# Shaping a minibinder against an FHA domain

The target is an FHA domain-containing protein from Inquilinus sp. The site spans two strand segments, target residues 18–20 and 87–92, together with adjoining loops and a hydrophobic patch around F39.

Target sequence: MGDRVQSIVIGRDERCDLIISSYFASRRHAVVEKRRDRFILTDESSNGTFVVPRQSAEIYLKRESLPLIGRGTISLGAAPGGDDAHTIDYAIGPPD

Starting 81-residue minibinder: GILIRRLKKGQRASPKALKNAVLFVVEDENGKEDEYYLVYGDNLESLKKEKKKFKKEYKKVPLKERKKFAKKFLNKLLKKQ

Co-folded model of the target and the binder:
């Protein structure tokens, strides 16, 4: 028996969990997996994913994974654009 | 913990995603829906109870103060978990 895993598929495809209307995004661009206390972002895209934690330097992911901590933005396929659809806000609380 | 995600124009949660998340809707000063927050966590039932508490209290808040109230509520929820 393994731990239960929740996943959030992000992309342009209507079958994704979070559907992004942006040409910068791949059909299946990225996945956020919930494992116990952690949310792990994995890039699966052609153009990569930019993560900007609040008050931190930008991180570029290409076929790589990153634990999401605190607050920030995830930008699909292009550098962050504040109000653009390809830029996703996130905020994560501390573990119990 | 929990993950809060503010939905922007061009971002939609699928029906499948909504089975595992709770949506908070925040109105502008004119009473129109303005901001949408999608909240994920391990204890979906607890999050549903928090949404009911939010809606009950939110209705009592004057329109001009509703956004401020909602952000305060969501920040509290984020820290609590």
């Amino acid at each position: 028996m393994g731990d239960r895993v929740q996943s959030i598929v992000i992309g342009r495809d209507e079958r994704c969990d979070l559907i992004i209307s942006s040409y910068f995004a791949s059909r299946r661009h990225a996945v956020v997996e919930k494992r116990r206390d952690r949310f792990i972002l994995t890039d699966e895209s052609s153009n990569g994913t930019f993560v900007v934690p609040r008050q931190s330097a930008e991180i570029y992911l290409k076929r790589e994974s990153l634990p999401l901590i605190g607050r920030g933005t995830i930008s699909l396929g292009a550098a962050p654009g504040g109000d653009d659809a390809h830029t996703i806000d996130y905020a994560i609380g501390p573990p119990d | 913990g929990i993950l809060i995600r503010r939905l922007k124009k061009g971002q939609r949660a699928s029906p499948k995603a909504l089975k595992n998340a709770v949506l908070f809707v925040v109105e502008d000063e004119n009473g129109k829906e303005d901001e949408y927050y999608l909240v994920y966590g391990d204890n979906l039932e607890s999050l549903k109870k928090e949404k009911k508490k939010f809606k009950k209290e939110y209705k009592k808040v004057p329109l001009k103060e509703r956004k401020k109230f909602a952000k305060k509520f969501l920040n509290k929820l984020l820290k609590k978990q």

All structures and binding outcomes here are computed predictions, not experimental measurements. Each round mutates the parent, the best binder so far.

## The first strand and the chain ends

Round 1. Once R6D/K8F is introduced, the predicted interaction weakens sharply. In the parent, both residues reach from the binder's first strand to form salt bridges with target D89, and K8 also hydrogen-bonds to the backbone of target G82 and T87. The variant has no reliable pose to inspect. Removing both positive charges and adding an acid near D89 is a plausible cause.

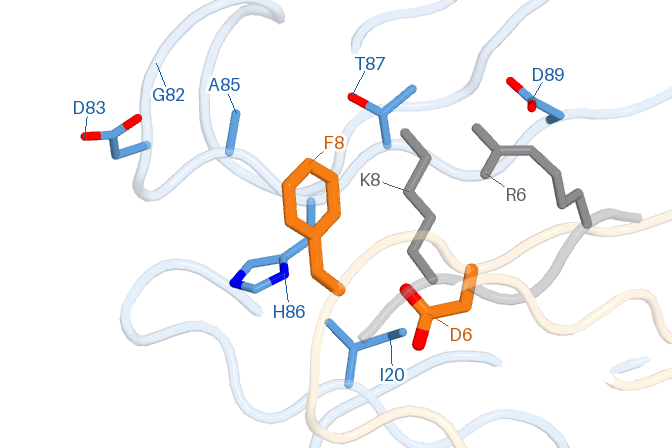
R6D/K8F near target T87 and D89, with old side chains gray, new ones orange and target residues blue. Here and below, any dashes link polar atoms that lie close in one sampled model; the text goes by what most predictions agree on, which may be fewer bonds.

Round 2. Under G1S, predicted binding is better. The terminal glycine only grazes the target, whereas serine hydrogen-bonds to the backbone of target D37 and uses its own backbone to bond with target D96. These bonds may steady the chain end. G1S joins the parent.

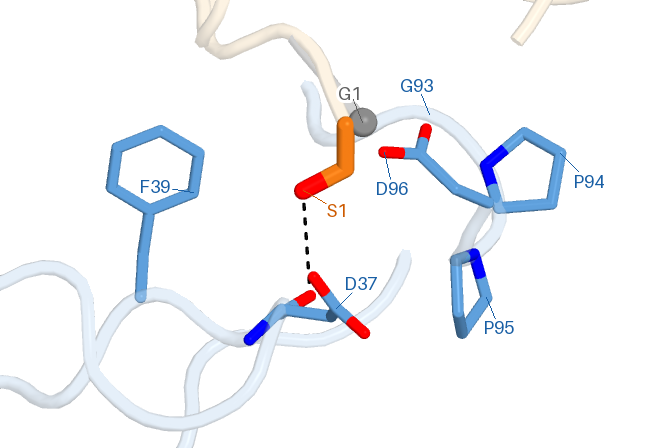
G1S beside target D37 and D96.

Round 3. Next to the parent, the L7Y/L78Q variant is predicted to bind worse. In the first strand, L7 brushes target L18, but tyrosine finds no lasting partner. In the third helix, L78 rests on target A91, I92 and G93; glutamine gives up I92 and hydrogen-bonds to target R71. Binder S1, L3 and R6 also lose contacts, suggesting a wider disturbance that cannot be assigned to either mutation.

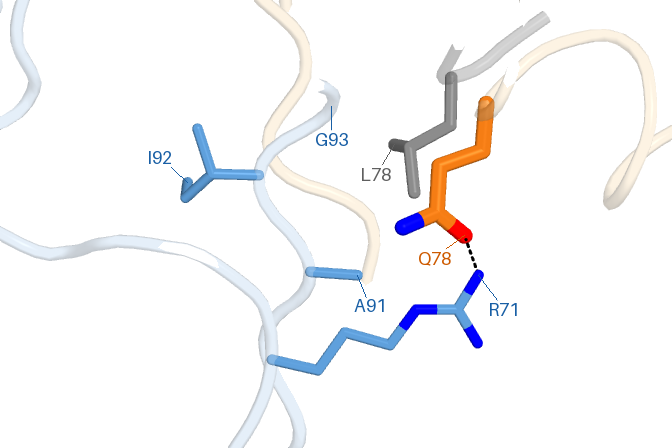
L78Q among target R71, A91, I92 and G93.

Round 4. Relative to the parent, L3F/Q81E makes a poorer binder in the model. L3 sits against the hydrophobic target residues F39, Y90 and I92, while phenylalanine here only skims Y90 and A91. Position 81, at the C-terminus, makes little contact as either residue. The lost packing may matter, although the two effects are not separated.

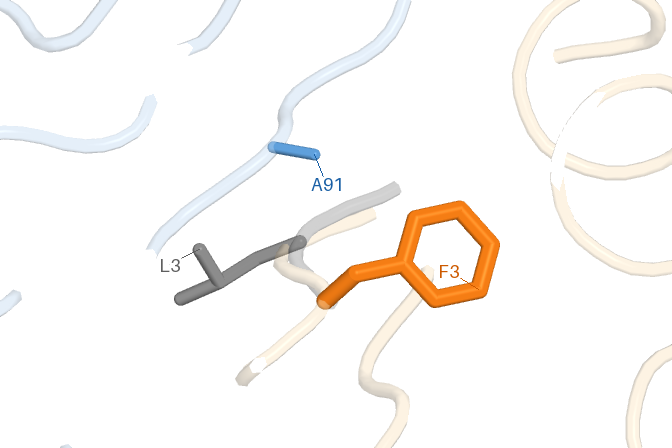
L3F near target A91, with the old binder laid onto the new pose.

Round 5. Once K8E/Y40R is introduced, the modelled interaction weakens. K8 loses its salt bridge to target D89 and its bond to the T87 backbone, and glutamate puts like charges close together. Position 40, in the binder's third strand, touches target I8 as either tyrosine or arginine. Binder R5 shifts from target L18 toward I8 and Y90. Repulsion at position 8 is the likeliest explanation.

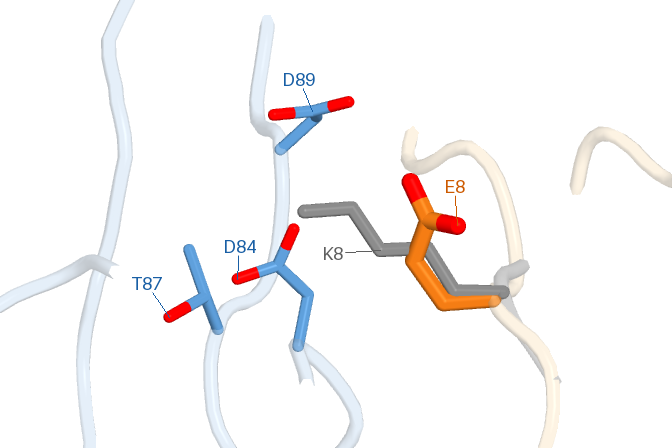
K8E near target D84, T87 and D89.

## The strand edge and its surroundings

Round 6. Under I4M/K79W, predicted binding is essentially unaffected. Position 4 keeps its hydrogen bond to target A91, a bond between backbones that either side chain can allow. Tryptophan in the third helix lies against target P94, which lysine scarcely reaches, but brings no evident gain.

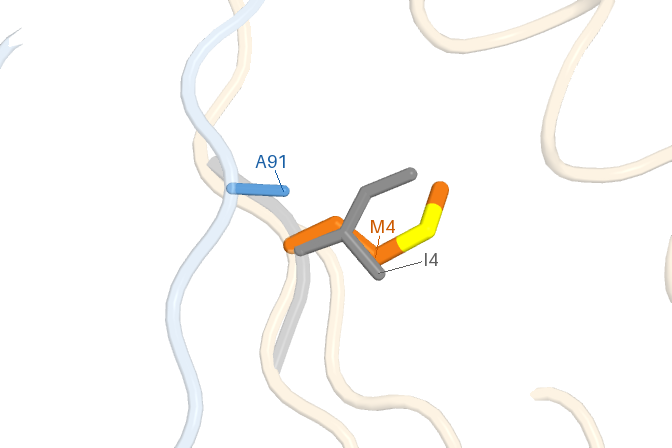
I4M beside target A91.

Round 7. Next to the parent, the A13I/K16R variant is expected to bind about equally well. Loop position 13 stays only loosely in touch with target D17. In the first helix, arginine replaces a faint D17 contact with a hydrogen bond to the backbone of target R15. Binder Q11 and S14 each lose a contact, perhaps offsetting that bond.

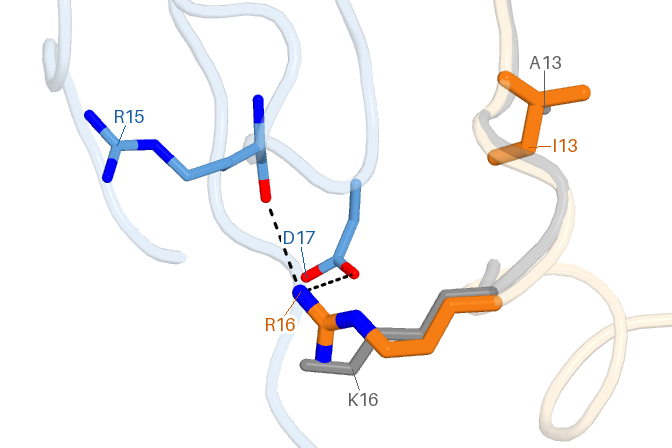
A13I/K16R near target R15 and D17.

Round 8. Relative to the parent, N75R gives a roughly equivalent binder in the model. N75, in the third helix, hydrogen-bonds to target R71, whereas arginine has no stable partner. That bond therefore appears dispensable.

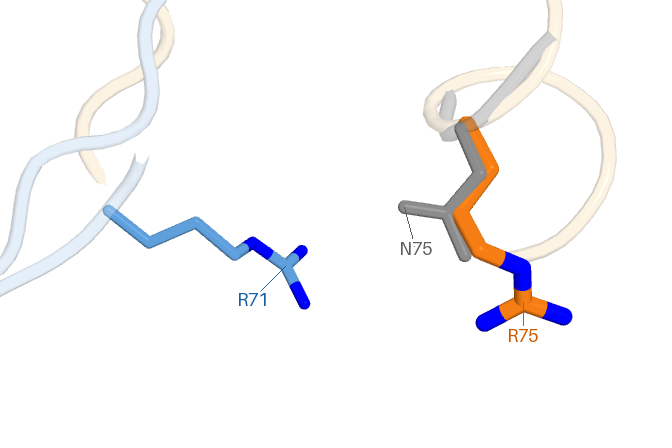
N75R near target R71.

## The region around target F39

Round 9. Once S1M is introduced, the predicted interaction persists largely unaltered. Methionine trades serine's hydrogen bonds for packing against target D37, R38, F39, I92 and P95, and binder D42 no longer sits close to the like-charged D37. Polar and nonpolar contacts seem to serve this terminus similarly. The parent keeps serine.

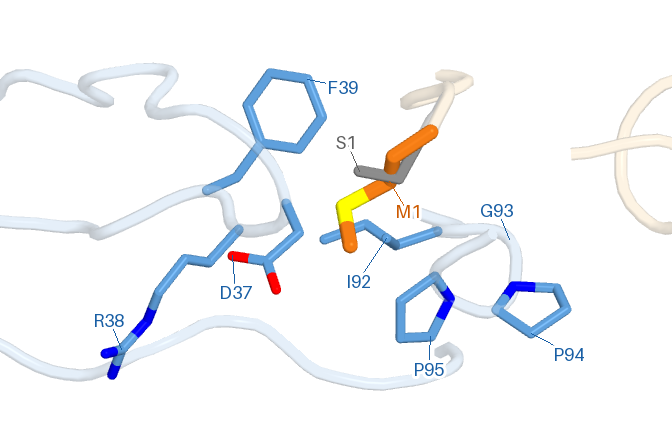
S1M beside target D37, R38, F39, I92 and P95.

Round 10. Under L3F/Y40H, modelled binding is about the same. This time phenylalanine keeps leucine's partners and also reaches target I8, V32 and L68, while histidine preserves tyrosine's contact with I8. The patch can apparently accommodate a ring, so size alone does not explain round 4. Yet the extra contacts yield no net benefit.

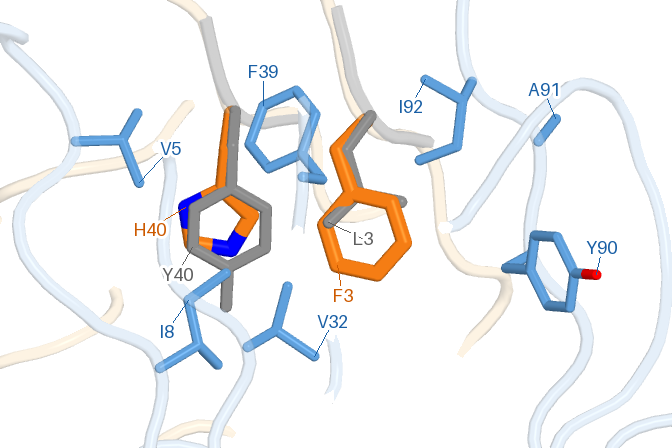
L3F/Y40H among target I8, V32, F39, Y90 and I92.

Round 11. Next to the parent, the R5L/Y40R variant is predicted to bind far better. R5 lies against target L18 and I88; leucine lies against I88 and Y90, a nonpolar surface suited to an uncharged side chain. R40 leaves target I8, hydrogen-bonds to both the backbone and side chain of target Q6, and leans on F39. Binder R6 gains a backbone bond with target D89 and binder L7 settles on L18, although K8, G10 and Q11 each shed a contact.

The first strand may now be better seated. Y40R made no Q6 bonds in round 5, so its role seems to depend on context, and neither mutation can take sole credit. Both are carried forward.

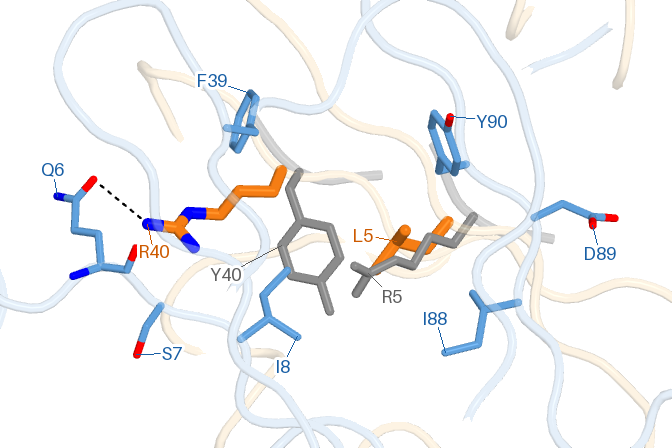
R5L/Y40R near target Q6, F39, I88 and Y90.

## The loops and the third helix

Round 12. Relative to the new parent, I4V/R12W gives a comparable binder in the model. Valine keeps the backbone bond to target A91. Tryptophan, like arginine, rests on target I19 and pairs with its backbone. Both positions seem to depend more on backbone placement than on side-chain identity.

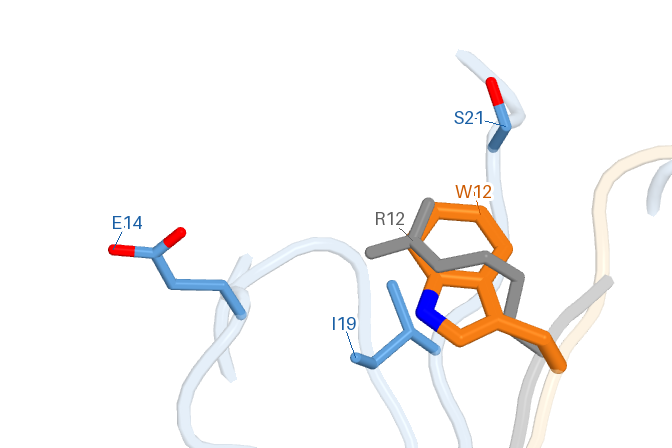
R12W beside target E14, I19 and S21.

Round 13. Once L74F is introduced, the predicted interaction remains much as it was. Neither residue at this third-helix position makes sustained contact with the target, which fits the outcome.

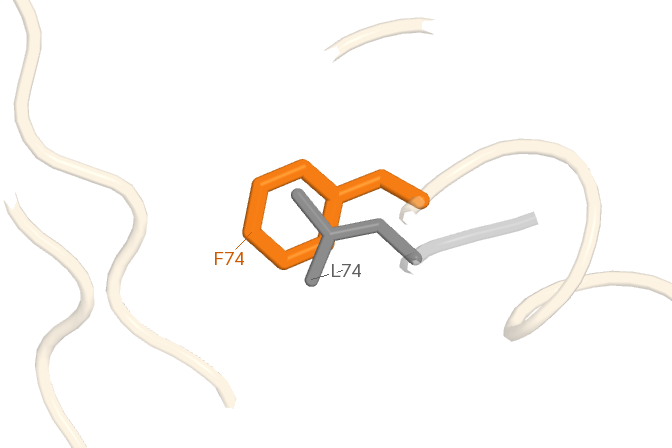
L74F, with no target residue close enough to be drawn.

Round 14. Under D42E, predicted binding hardly changes. The longer loop residue retains the salt bridge to target K34, adds packing against it and no longer crowds the like-charged target D96. Either acid appears adequate.

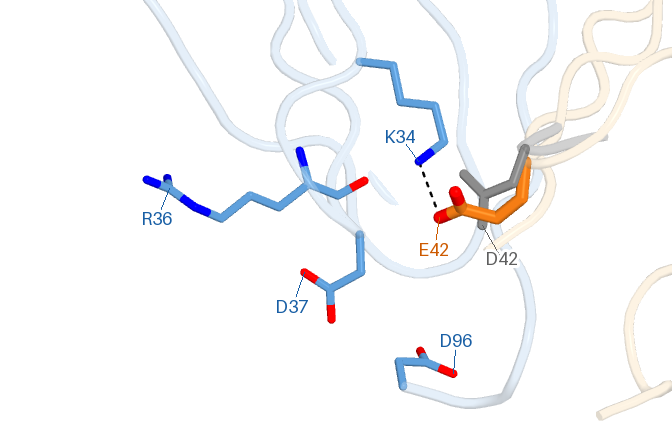
D42E near target K34 and D96.

Round 15. Next to the parent, the Q11R/N75Y variant is expected to bind worse. Loop residue Q11 hydrogen-bonds to the backbone of target A85 and T87; arginine keeps only the A85 bond, though it still touches target I20. Tyrosine replaces the hydrogen bond to target R71 with packing on R71 and A91. Binder K8 also loses contacts with target D84 and T87. Since the R71 bond was expendable in round 8, disruption around T87 is the more likely cause.

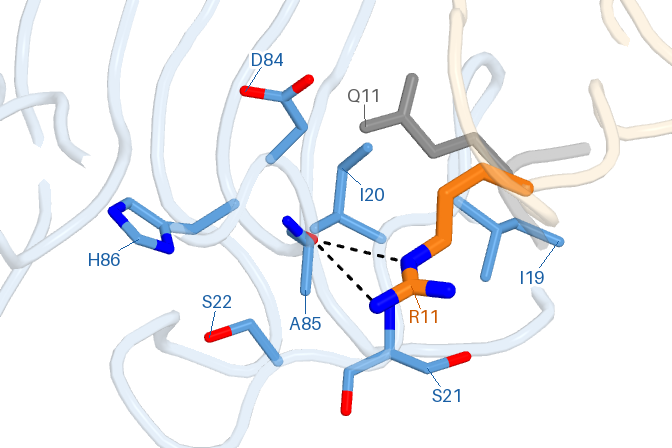
Q11R near target I20, D84 and A85.

Round 16. Relative to the parent, A13I/L74F makes a better binder in the model. Isoleucine now packs against target L18, which alanine only brushes, while F74 stays off the interface. Binder L7 gains target I88, and K8 regains the T87 backbone bond but loses its D89 salt bridge. Binder S14 and L78 each lose a contact too.

Hydrophobic packing around L18 is a reasonable explanation. However, A13I brought no gain alongside K16R on an earlier parent, and L74F brought none alone, so the benefit may depend on their pairing or on the mutations from round 11. Both are kept.

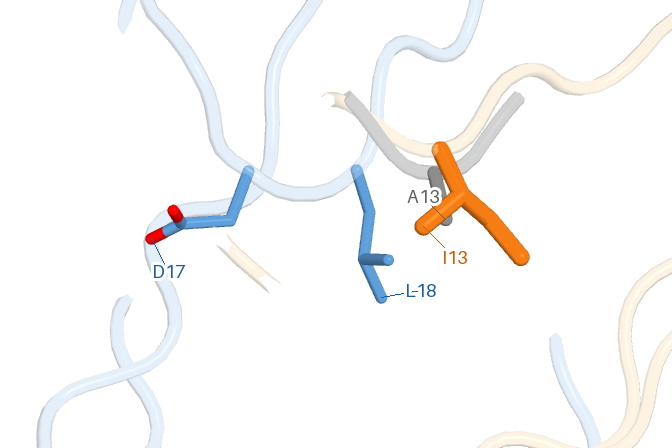
A13I beside target D17 and L18.

## The assembled interface

The best design carries G1S/R5L/A13I/Y40R/L74F. It is predicted to bind far better than the starting design, with a confidently modelled interface.

Final sequence: SILILRLKKGQRISPKALKNAVLFVVEDENGKEDEYYLVRGDNLESLKKEKKKFKKEYKKVPLKERKKFAKKFFNKLLKKQ

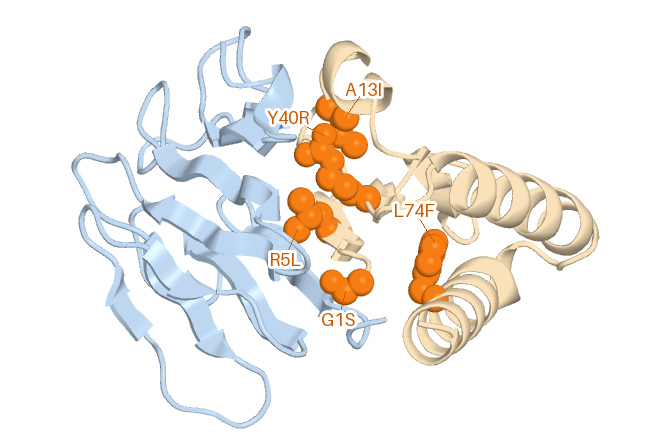
The final complex, with the target pale blue, the binder pale orange and side chains that differ from the start as orange spheres.

The predictions favor a binder whose backbone pairs with the target along two stretches: binder positions 2, 4 and 6 with target G93, A91 and D89, and positions 12 and 14 with target I19 and D17. Hydrophobic side chains accompany this pairing, with L3 on target F39 and I92, L5 on I88 and Y90, L7 and I13 on L18, and L78 on A91 and I92.

Around that core, the models favor basic residues at binder positions 6 and 8 near target D89, glutamine at 11 for the A85 and T87 backbone, arginine at 40 for Q6, and either acid at 42 for K34. Serine or methionine suits position 1, while positions 4, 12 and 75 tolerate the substitutions in rounds 8 and 12.

The chief thing to avoid is an acidic side chain facing target D89. Changes that loosen the hydrogen bonds to T87 or the packing on F39 and I92 also call for caution, although those losses appear only in paired mutations.